Tuning a nanobody against a Pseudomonas DUF1652 protein

An aspartate stands out from a row of leucines on one helix of the target, a DUF1652 domain-containing protein from Pseudomonas. Together with a nearby strand and loops, this helix forms the site that the nanobody addresses. All structures and changes in binding described here are predictions of a computational model, and none is an experimental observation.

The target sequence is: MEIPYPLFKELVEDEFQGMSCHCALNQDRTATLAFRLNDPKRTAYEIPAIDFASASYWDLSLLIIDLRNHLEAVEAHASLRLSA

The starting nanobody is: QVQLVESGGGLAQAGGSLRLSCAASGRTFSSYTMAWFRQPPGKEREFVAAGSPSGTLTYYADSVKGRFTISRDNAKNTVYLQMNSLKPEDTAVYYCAAGENPFTRRPEYFDYWGQGTQVTVSS

This is the structural model for those sequences.
Amino acid sequence: MEIPYPLFKELVEDEFQGMSCHCALNQDRTATLAFRLNDPKRTAYEIPAIDFASASYWDLSLLIIDLRNHLEAVEAHASLRLSA
Amino acid sequence: QVQLVESGGGLAQAGGSLRLSCAASGRTFSSYTMAWFRQPPGKEREFVAAGSPSGTLTYYADSVKGRFTISRDNAKNTVYLQMNSLKPEDTAVYYCAAGENPFTRRPEYFDYWGQGTQVTVSS
Repeated sequence: MEIPYPLFKELVEDEFQGMSCHCALNQDRTATLAFRLNDPKRTAYEIPAIDFASASYWDLSLLIIDLRNHLEAVEAHASLRLSA
Repeated sequence: QVQLVESGGGLAQAGGSLRLSCAASGRTFSSYTMAWFRQPPGKEREFVAAGSPSGTLTYYADSVKGRFTISRDNAKNTVYLQMNSLKPEDTAVYYCAAGENPFTRRPEYFDYWGQGTQVTVSS
């Protein structure tokens, strides 16, 4: 079963509301996630082109955990990352 | 730049096992999704398996679920594909690929590719 874009958008934006997550649909039907990290030296962080439509609900659960771990590592290094 | 080199291919009998390795060189291996694709004789390249940078998210083509396992060792900059219960239809050139997208089966979202390793499964 394909995950509808509105459901995917609501899920990730709610999960990462504390980082001001914004989910945008790309023309190739993938999604780009943009985050505002709570670090005064950071402006934005993007993860482009997630193929949400081919995901199962289990895939989405693991993706959320993976994103949480990755974003925590980025914040822990306190490094400025360029983004679009 | 990332360079990828596959190894571990060869001849196996149906029901047998092989383990493929993909050694990565260059910066930021730990930031890439690593994937395996394969190209059977006379067919287009198809997705096999992938693992996100942390290794938390792994996903597979339906044809290999339960038989193949992807894993990674970020300390060694290496990704593995354990192939069990091999079938003749698993015969293909297997390619290692790397990209920044944590979840995709589409080859166009993988920026770096190895040259491939041949796997042949006899009946």

Residues are numbered sequentially along each chain, without an antibody numbering scheme. At the start, the binder's CDR2 loop lies against the helix, where S52 and S54 hydrogen bond to the aspartate, target D66, and L57 rests on target L62 and L63. In CDR3, P102 meets target I47, I50 and L63, while F103 forms a main-chain hydrogen bond with target D51. Binder N101, R105, R106 and Y109 add polar contacts with target D28, A49, D51 and S54. Both chains thus have a serine at position 54. Each trial edits the parent, the best binder so far, and is ranked against it.

Trial 1 changes S to I at position 52 and F to M at position 103, and ranks lower than the parent. The variant has no reliable placement on the target, so its contacts cannot be read. Isoleucine lacks the hydroxyl that S52 offers target D66, which is a plausible cause, although the edit at 103 also alters a side chain lying against target D51, S54, A55 and D59.

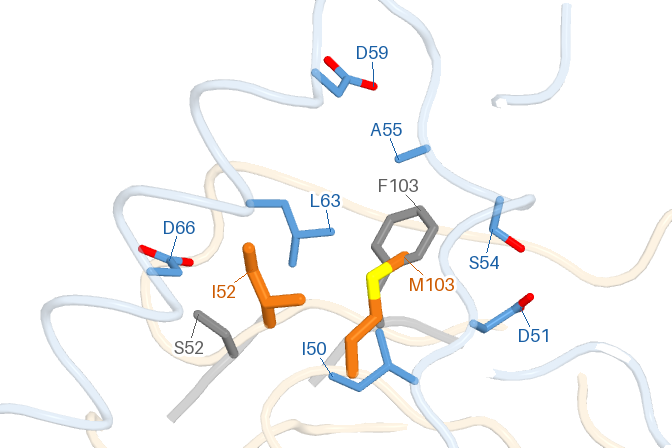
S to I at position 52 and F to M at position 103 near target D51, A55 and D66, with old side chains in gray, new ones in orange and target residues in blue. Throughout, dashed lines are the polar contacts of just the one model drawn; only those that persist from model to model count as bonds in the text.

Trial 2 pairs T to D at position 56 with F to M at position 103, and ranks about level with the parent, which is retained. Binder D56 settles against target L62, which threonine only grazes. M103 preserves the main-chain bond to target D51 and lies on target A55 and L63, while binder P102 loses target I47. Methionine appears tolerable here, which casts suspicion on I52 in the first trial.

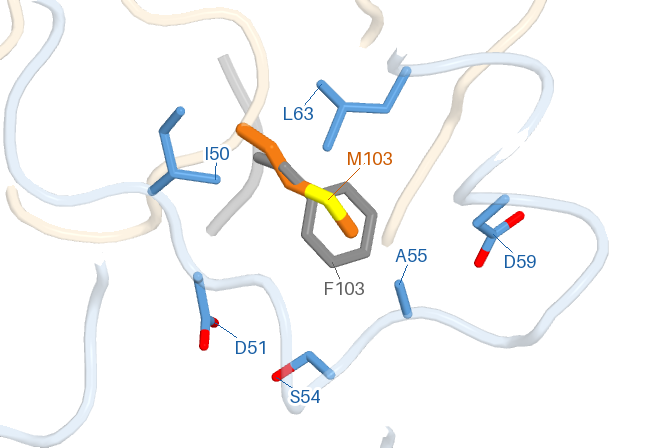
F to M at position 103, among target I50, D51, S54, A55, D59 and L63.

With N to Y at position 101 and R to K at position 105, trial 3 ranks higher, and both edits enter the parent. Position 101 exchanges a hydrogen bond to the backbone of target A49 for contact with target I47 and P48, a nonpolar surface suited to a ring. K105 keeps arginine's hydrogen bond to target S54 and also lies along target D51, forming a salt bridge with it. Either edit could account for the gain.

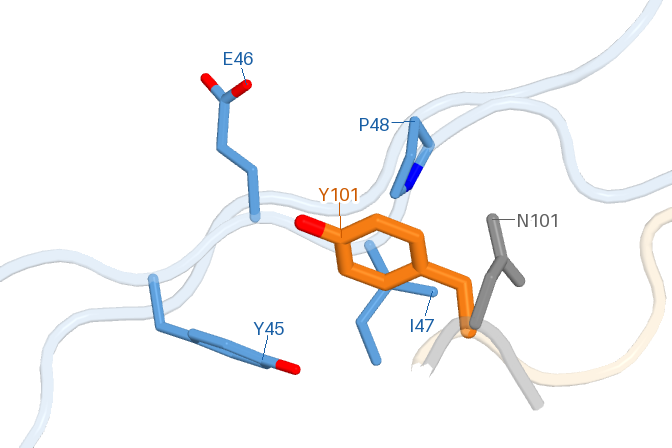
N to Y at position 101 beside target I47 and P48, with the old binder laid onto the new pose.

Trial 4, T to V at position 56 and T to F at position 104, ranks far lower. No dependable complex emerges. In the parent, T56 only brushes target L62, whereas T104 sits against target A49 and hydrogen bonds to its backbone. Phenylalanine cannot make that bond and needs much more room, so it is the likelier cause.

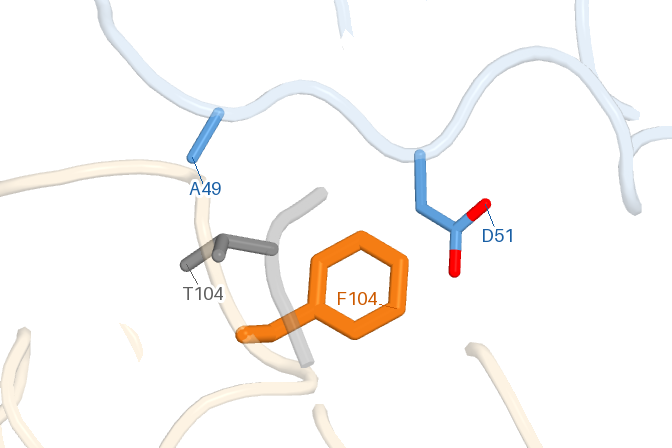
T to F at position 104 near target A49 and D51, with the variant laid onto the parent's pose.

Trial 5 changes Y to H at position 101 and F to M at position 103; it ranks higher and becomes the parent. H101 touches target I47 and I50 and hydrogen bonds to the backbone of target P48, combining ring packing with a polar contact. The flexible M103 fits against target D51, S54, A55 and L63 with its main-chain bond intact. Elsewhere, binder T56, Y59 and P102 gain target L62, S54 and L67 respectively, while binder L57 loses some packing and T104 its hydrogen bond. The benefit may lie partly in this wider resettling.

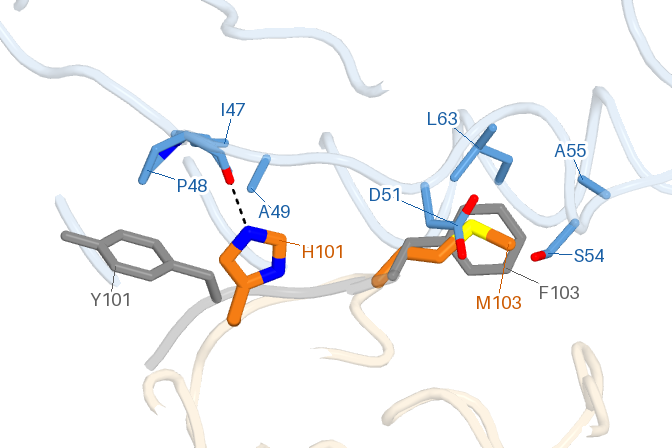
Y to H at position 101 and F to M at position 103, with target I47, P48, D51, A55 and L63.

The edits of trial 6, S to I at position 52 and L to R at position 57, give a design that ranks far lower. The model cannot place it with confidence. The hydroxyl facing target D66 is again removed, and a long, charged side chain replaces a leucine lying on target D59 and L63. Arginine might in principle pair with that D59, but nothing here suggests such a rescue.

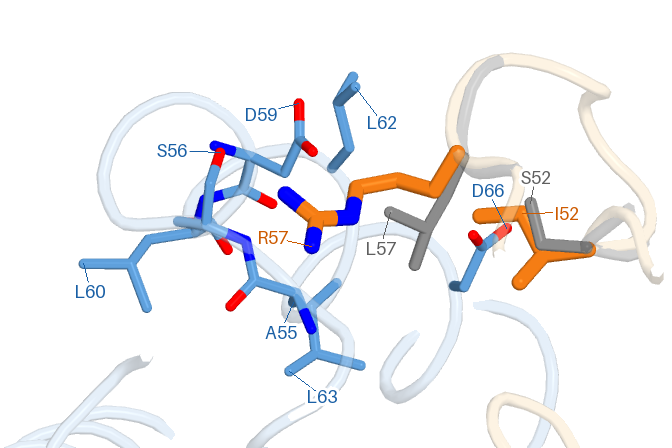
S to I at position 52 and L to R at position 57 near target D59, L62, L63 and D66, with the variant laid onto the parent's pose.

Trial 7 changes H to S at position 101 and R to K at position 106, and also ranks far lower, with no trustworthy structure. Serine is probably too small to cover target I47 and I50 as histidine does. In the parent, R106 forms a salt bridge with target D28 and rests on target A49; lysine keeps the charge but has less reach and no flat guanidinium group. The two effects cannot be separated.

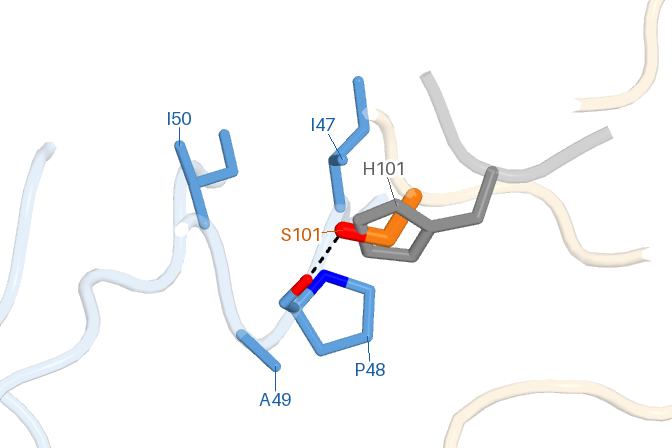
H to S at position 101, beside target I47, P48, A49 and I50.

In trial 8, T to S at position 104 and K to L at position 105 together rank far lower. The binding arrangement is uncertain, so only the parent offers clues. There T104 is marginal to the interface, while K105 makes a salt bridge to target D51 and a hydrogen bond to target S54. Leucine can supply neither, which probably matters more than the methyl group lost at 104.

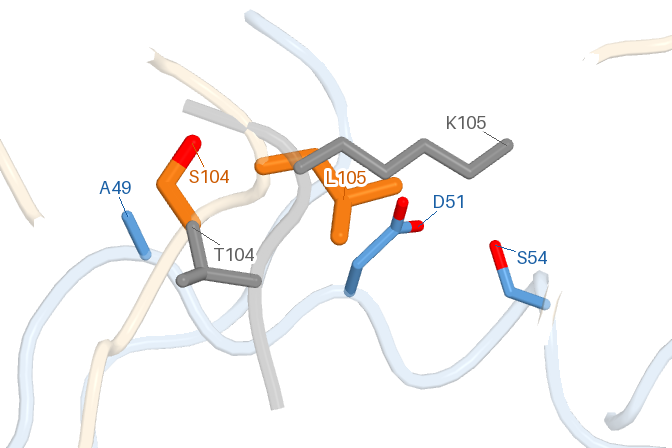
T to S at position 104 and K to L at position 105 near target A49, D51 and S54, with the variant laid onto the parent's pose.

Trial 9 introduces S to Y at position 52 and L to V at position 57, and ranks far below the parent. Once more no reliable complex is obtained. Tyrosine has a hydroxyl, but holds it at the end of a large ring, probably too far out to reproduce serine's bond to target D66. Valine's share in the result cannot be judged from this pair alone.

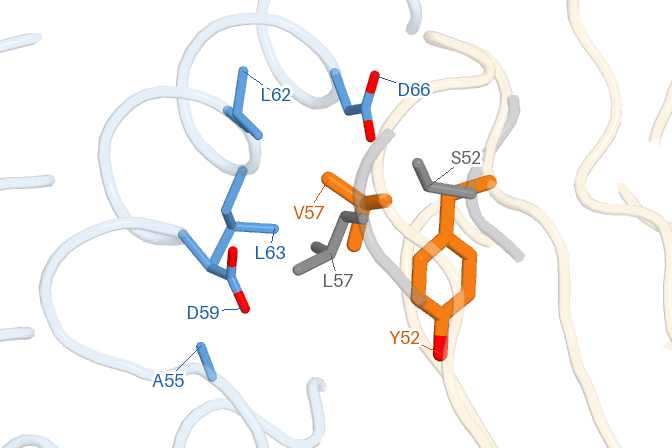
S to Y at position 52 and L to V at position 57, facing target D59, L62, L63 and D66.

Trial 10 combines L to V at position 57 with D to L at position 111 and ranks higher, so both are carried forward. V57 stays on target D59 and shifts from target L63 to L62. Position 111 has no steady contact with the target before or after, and binder K105 loses its salt bridge to target D51, so the contacts do not readily explain the gain. Valine is evidently acceptable, however, which implicates Y52 in the preceding trial.

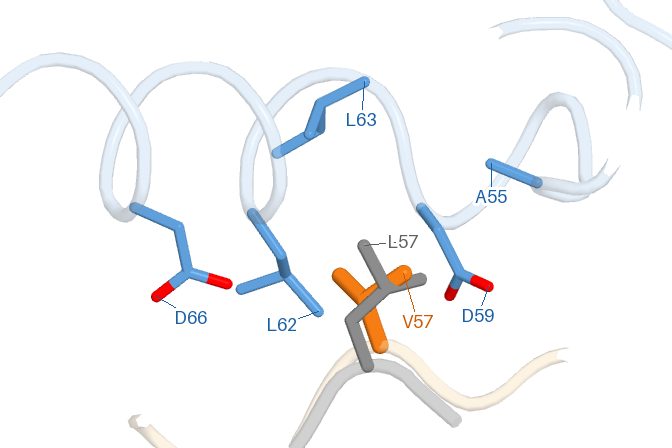
L to V at position 57, with target A55, D59, L62, L63 and D66.

Trial 11, P to G at position 53 and V to G at position 57, ranks far lower. G57 gives up valine's packing against target D59 and L62 and merely skims the helix, and G53 loses proline's faint contact with target D66. Binder M103 also comes away from target S54 and A55. Besides removing nonpolar surface, two glycines probably loosen CDR2, making its bound shape costlier to adopt.

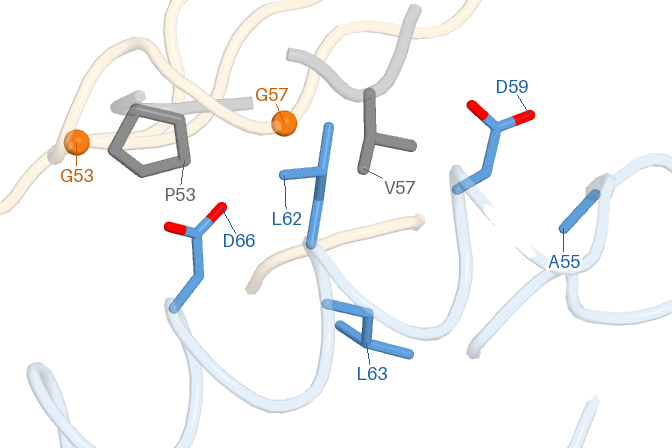
P to G at position 53 and V to G at position 57, near target D59, L62, L63 and D66.

After P to S at position 53 and Y to F at position 59, the design in trial 12 ranks far lower. The contacts change too little to explain this: F59 still lies on target S54, only a glancing contact with target D66 disappears at 53, and binder M103 even gains target I50. Since both trials that replace P53 fare badly, proline may be holding CDR2 in shape, though a role for the Y59 hydroxyl remains possible.

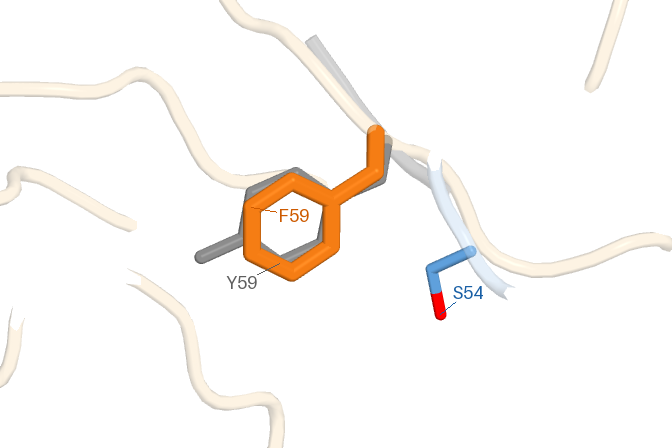
Y to F at position 59, next to target S54.

Trial 13 changes S to T at position 54 and P to N at position 102, and it too ranks far lower. The variant finds no convincing position on the target. In the parent, P102 nestles among target I47, L67 and H70, a largely nonpolar setting that should suit its rigid ring better than a polar amide. The extra methyl at binder position 54 could also disturb the hydrogen bond to target D66.

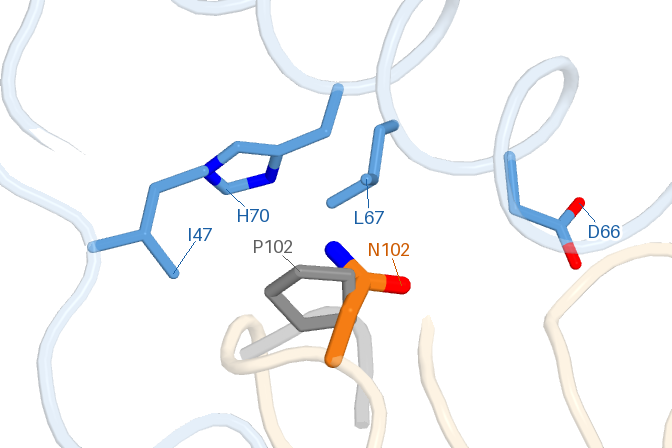
P to N at position 102 among target I47, D66, L67 and H70, with the variant laid onto the parent's pose.

Trial 14 makes a single edit, H to Y at position 101, and ranks lower. Tyrosine rests on target P48 but lacks histidine's hydrogen bond to that backbone and its contacts with target I47 and I50. Binder T104 and K105 recover polar contacts with target A49 and D51, while binder Y59, P102 and M103 each lose some packing. This isolates a preference for histidine in this parent, plausibly because its smaller ring can pack and hydrogen bond at once.

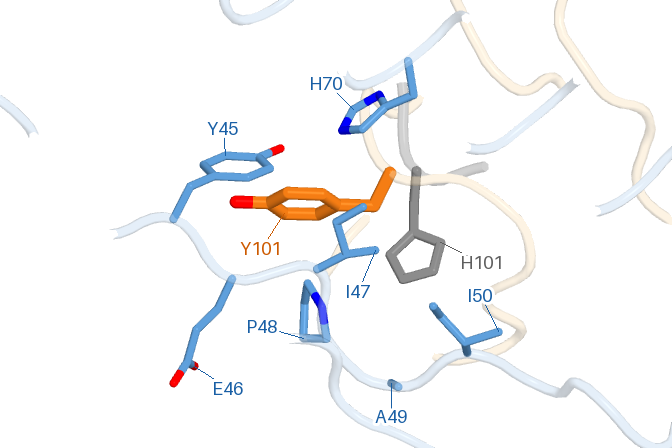
H to Y at position 101, with target I47, P48, A49, I50 and H70.

Trial 15 also makes a single edit, T to Y at position 56, and ranks higher, giving a new parent. Both residues contact target L62, but an aromatic ring presumably covers the leucine more fully. Binder S54 adds a backbone hydrogen bond to target D66, and binder M103 gains target I50. The improvement belongs to this edit, whether it acts directly or through these adjustments.

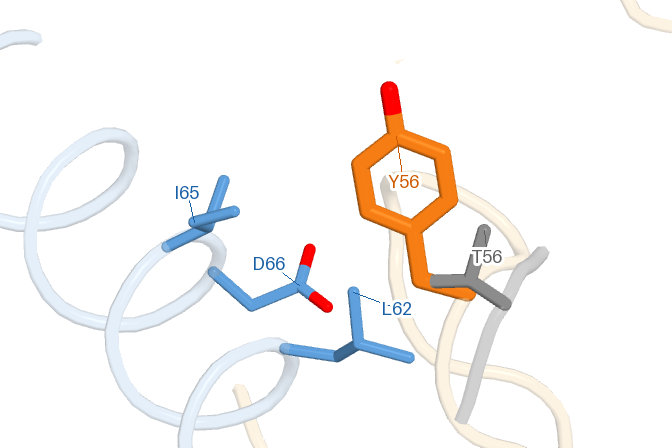
T to Y at position 56, beside target L62, I65 and D66.

Trial 16, with S to M at position 52 and Y to I at position 59, ranks far lower. M52 touches target D66 but cannot donate a hydrogen bond to it. I59 leaves target S54 for target I47 and H70, across the site, which suggests that the whole binder has shifted. Consistent with this, binder E100 loses a backbone hydrogen bond to target H70, and binder M103 loses target S54.

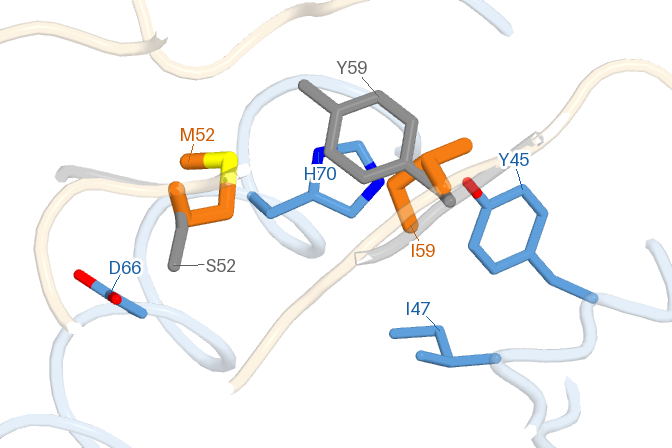
S to M at position 52 and Y to I at position 59 near target Y45, I47, D66 and H70, with the old binder laid onto the new pose.

In trial 17, S to A at position 52 and K to R at position 105 rank far below the parent. A52 remains against target D66 without the hydrogen bond. R105 keeps the bond to target S54 and forms a salt bridge with target D51, and binder E100 and Y109 gain contacts near the target's C terminus, yet these do not compensate. Because alanine is too small to crowd the site, the missing hydroxyl is a likely cause, although arginine may contribute.

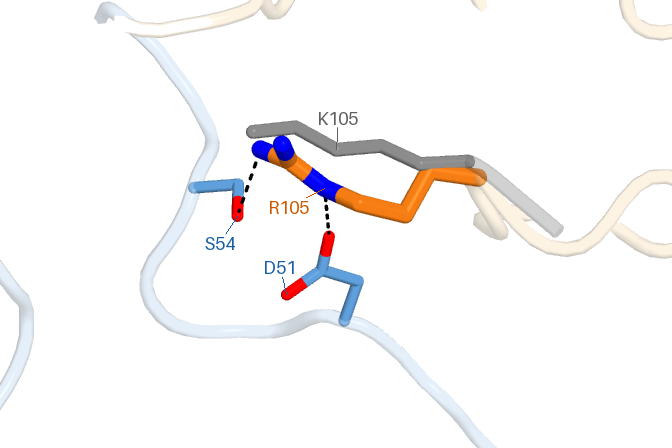
K to R at position 105, with target D51 and S54.

The best design overall is that of trial 15, which ranks far higher than the starting nanobody and has a confidently predicted interface. It carries T to Y at position 56, L to V at position 57, N to H at position 101, F to M at position 103, R to K at position 105 and D to L at position 111.

Its sequence is: QVQLVESGGGLAQAGGSLRLSCAASGRTFSSYTMAWFRQPPGKEREFVAAGSPSGYVTYYADSVKGRFTISRDNAKNTVYLQMNSLKPEDTAVYYCAAGEHPMTKRPEYFLYWGQGTQVTVSS

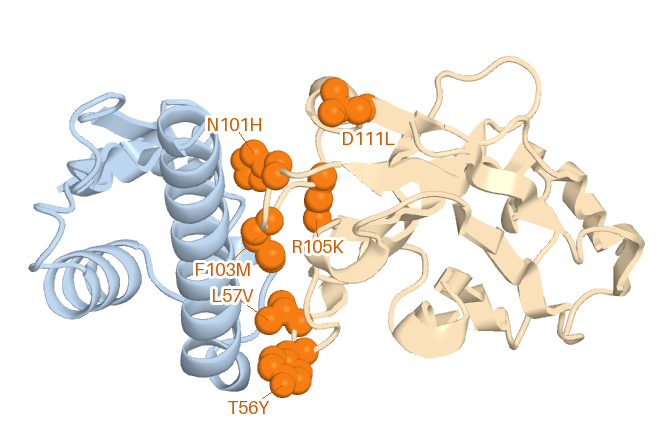
The whole final complex, with the target in pale blue, the binder in pale orange and the side chains that differ from the start as orange spheres.

On the helix, the predictions favor small hydrogen bond donors facing target D66, supplied by binder S52 and S54. Every design that replaces S52 ranks lower, although each also carries a second edit. Around these serines, the favored arrangement places an aromatic ring at binder position 56 and a compact aliphatic residue at 57, together covering target L62 and L63. It retains binder P53, probably for loop shape, and Y59 against target S54.

In CDR3, the predictions favor histidine at 101 for target I47, I50 and the P48 backbone, and proline at 102 for target I47, L67 and H70. Position 103 suits a sizeable hydrophobic residue such as methionine, with its main chain bonded to target D51. The best design has lysine at 105 beside target D51 and S54 and arginine at 106 paired with target D28, while its L111 has no evident interface role. The changes to avoid, inferred mostly from paired edits, are bulky or nonpolar residues at 52, glycines in CDR2, a charge at 57, loss of either proline, a very small residue at 101, a large ring at 104 and a nonpolar residue at 105.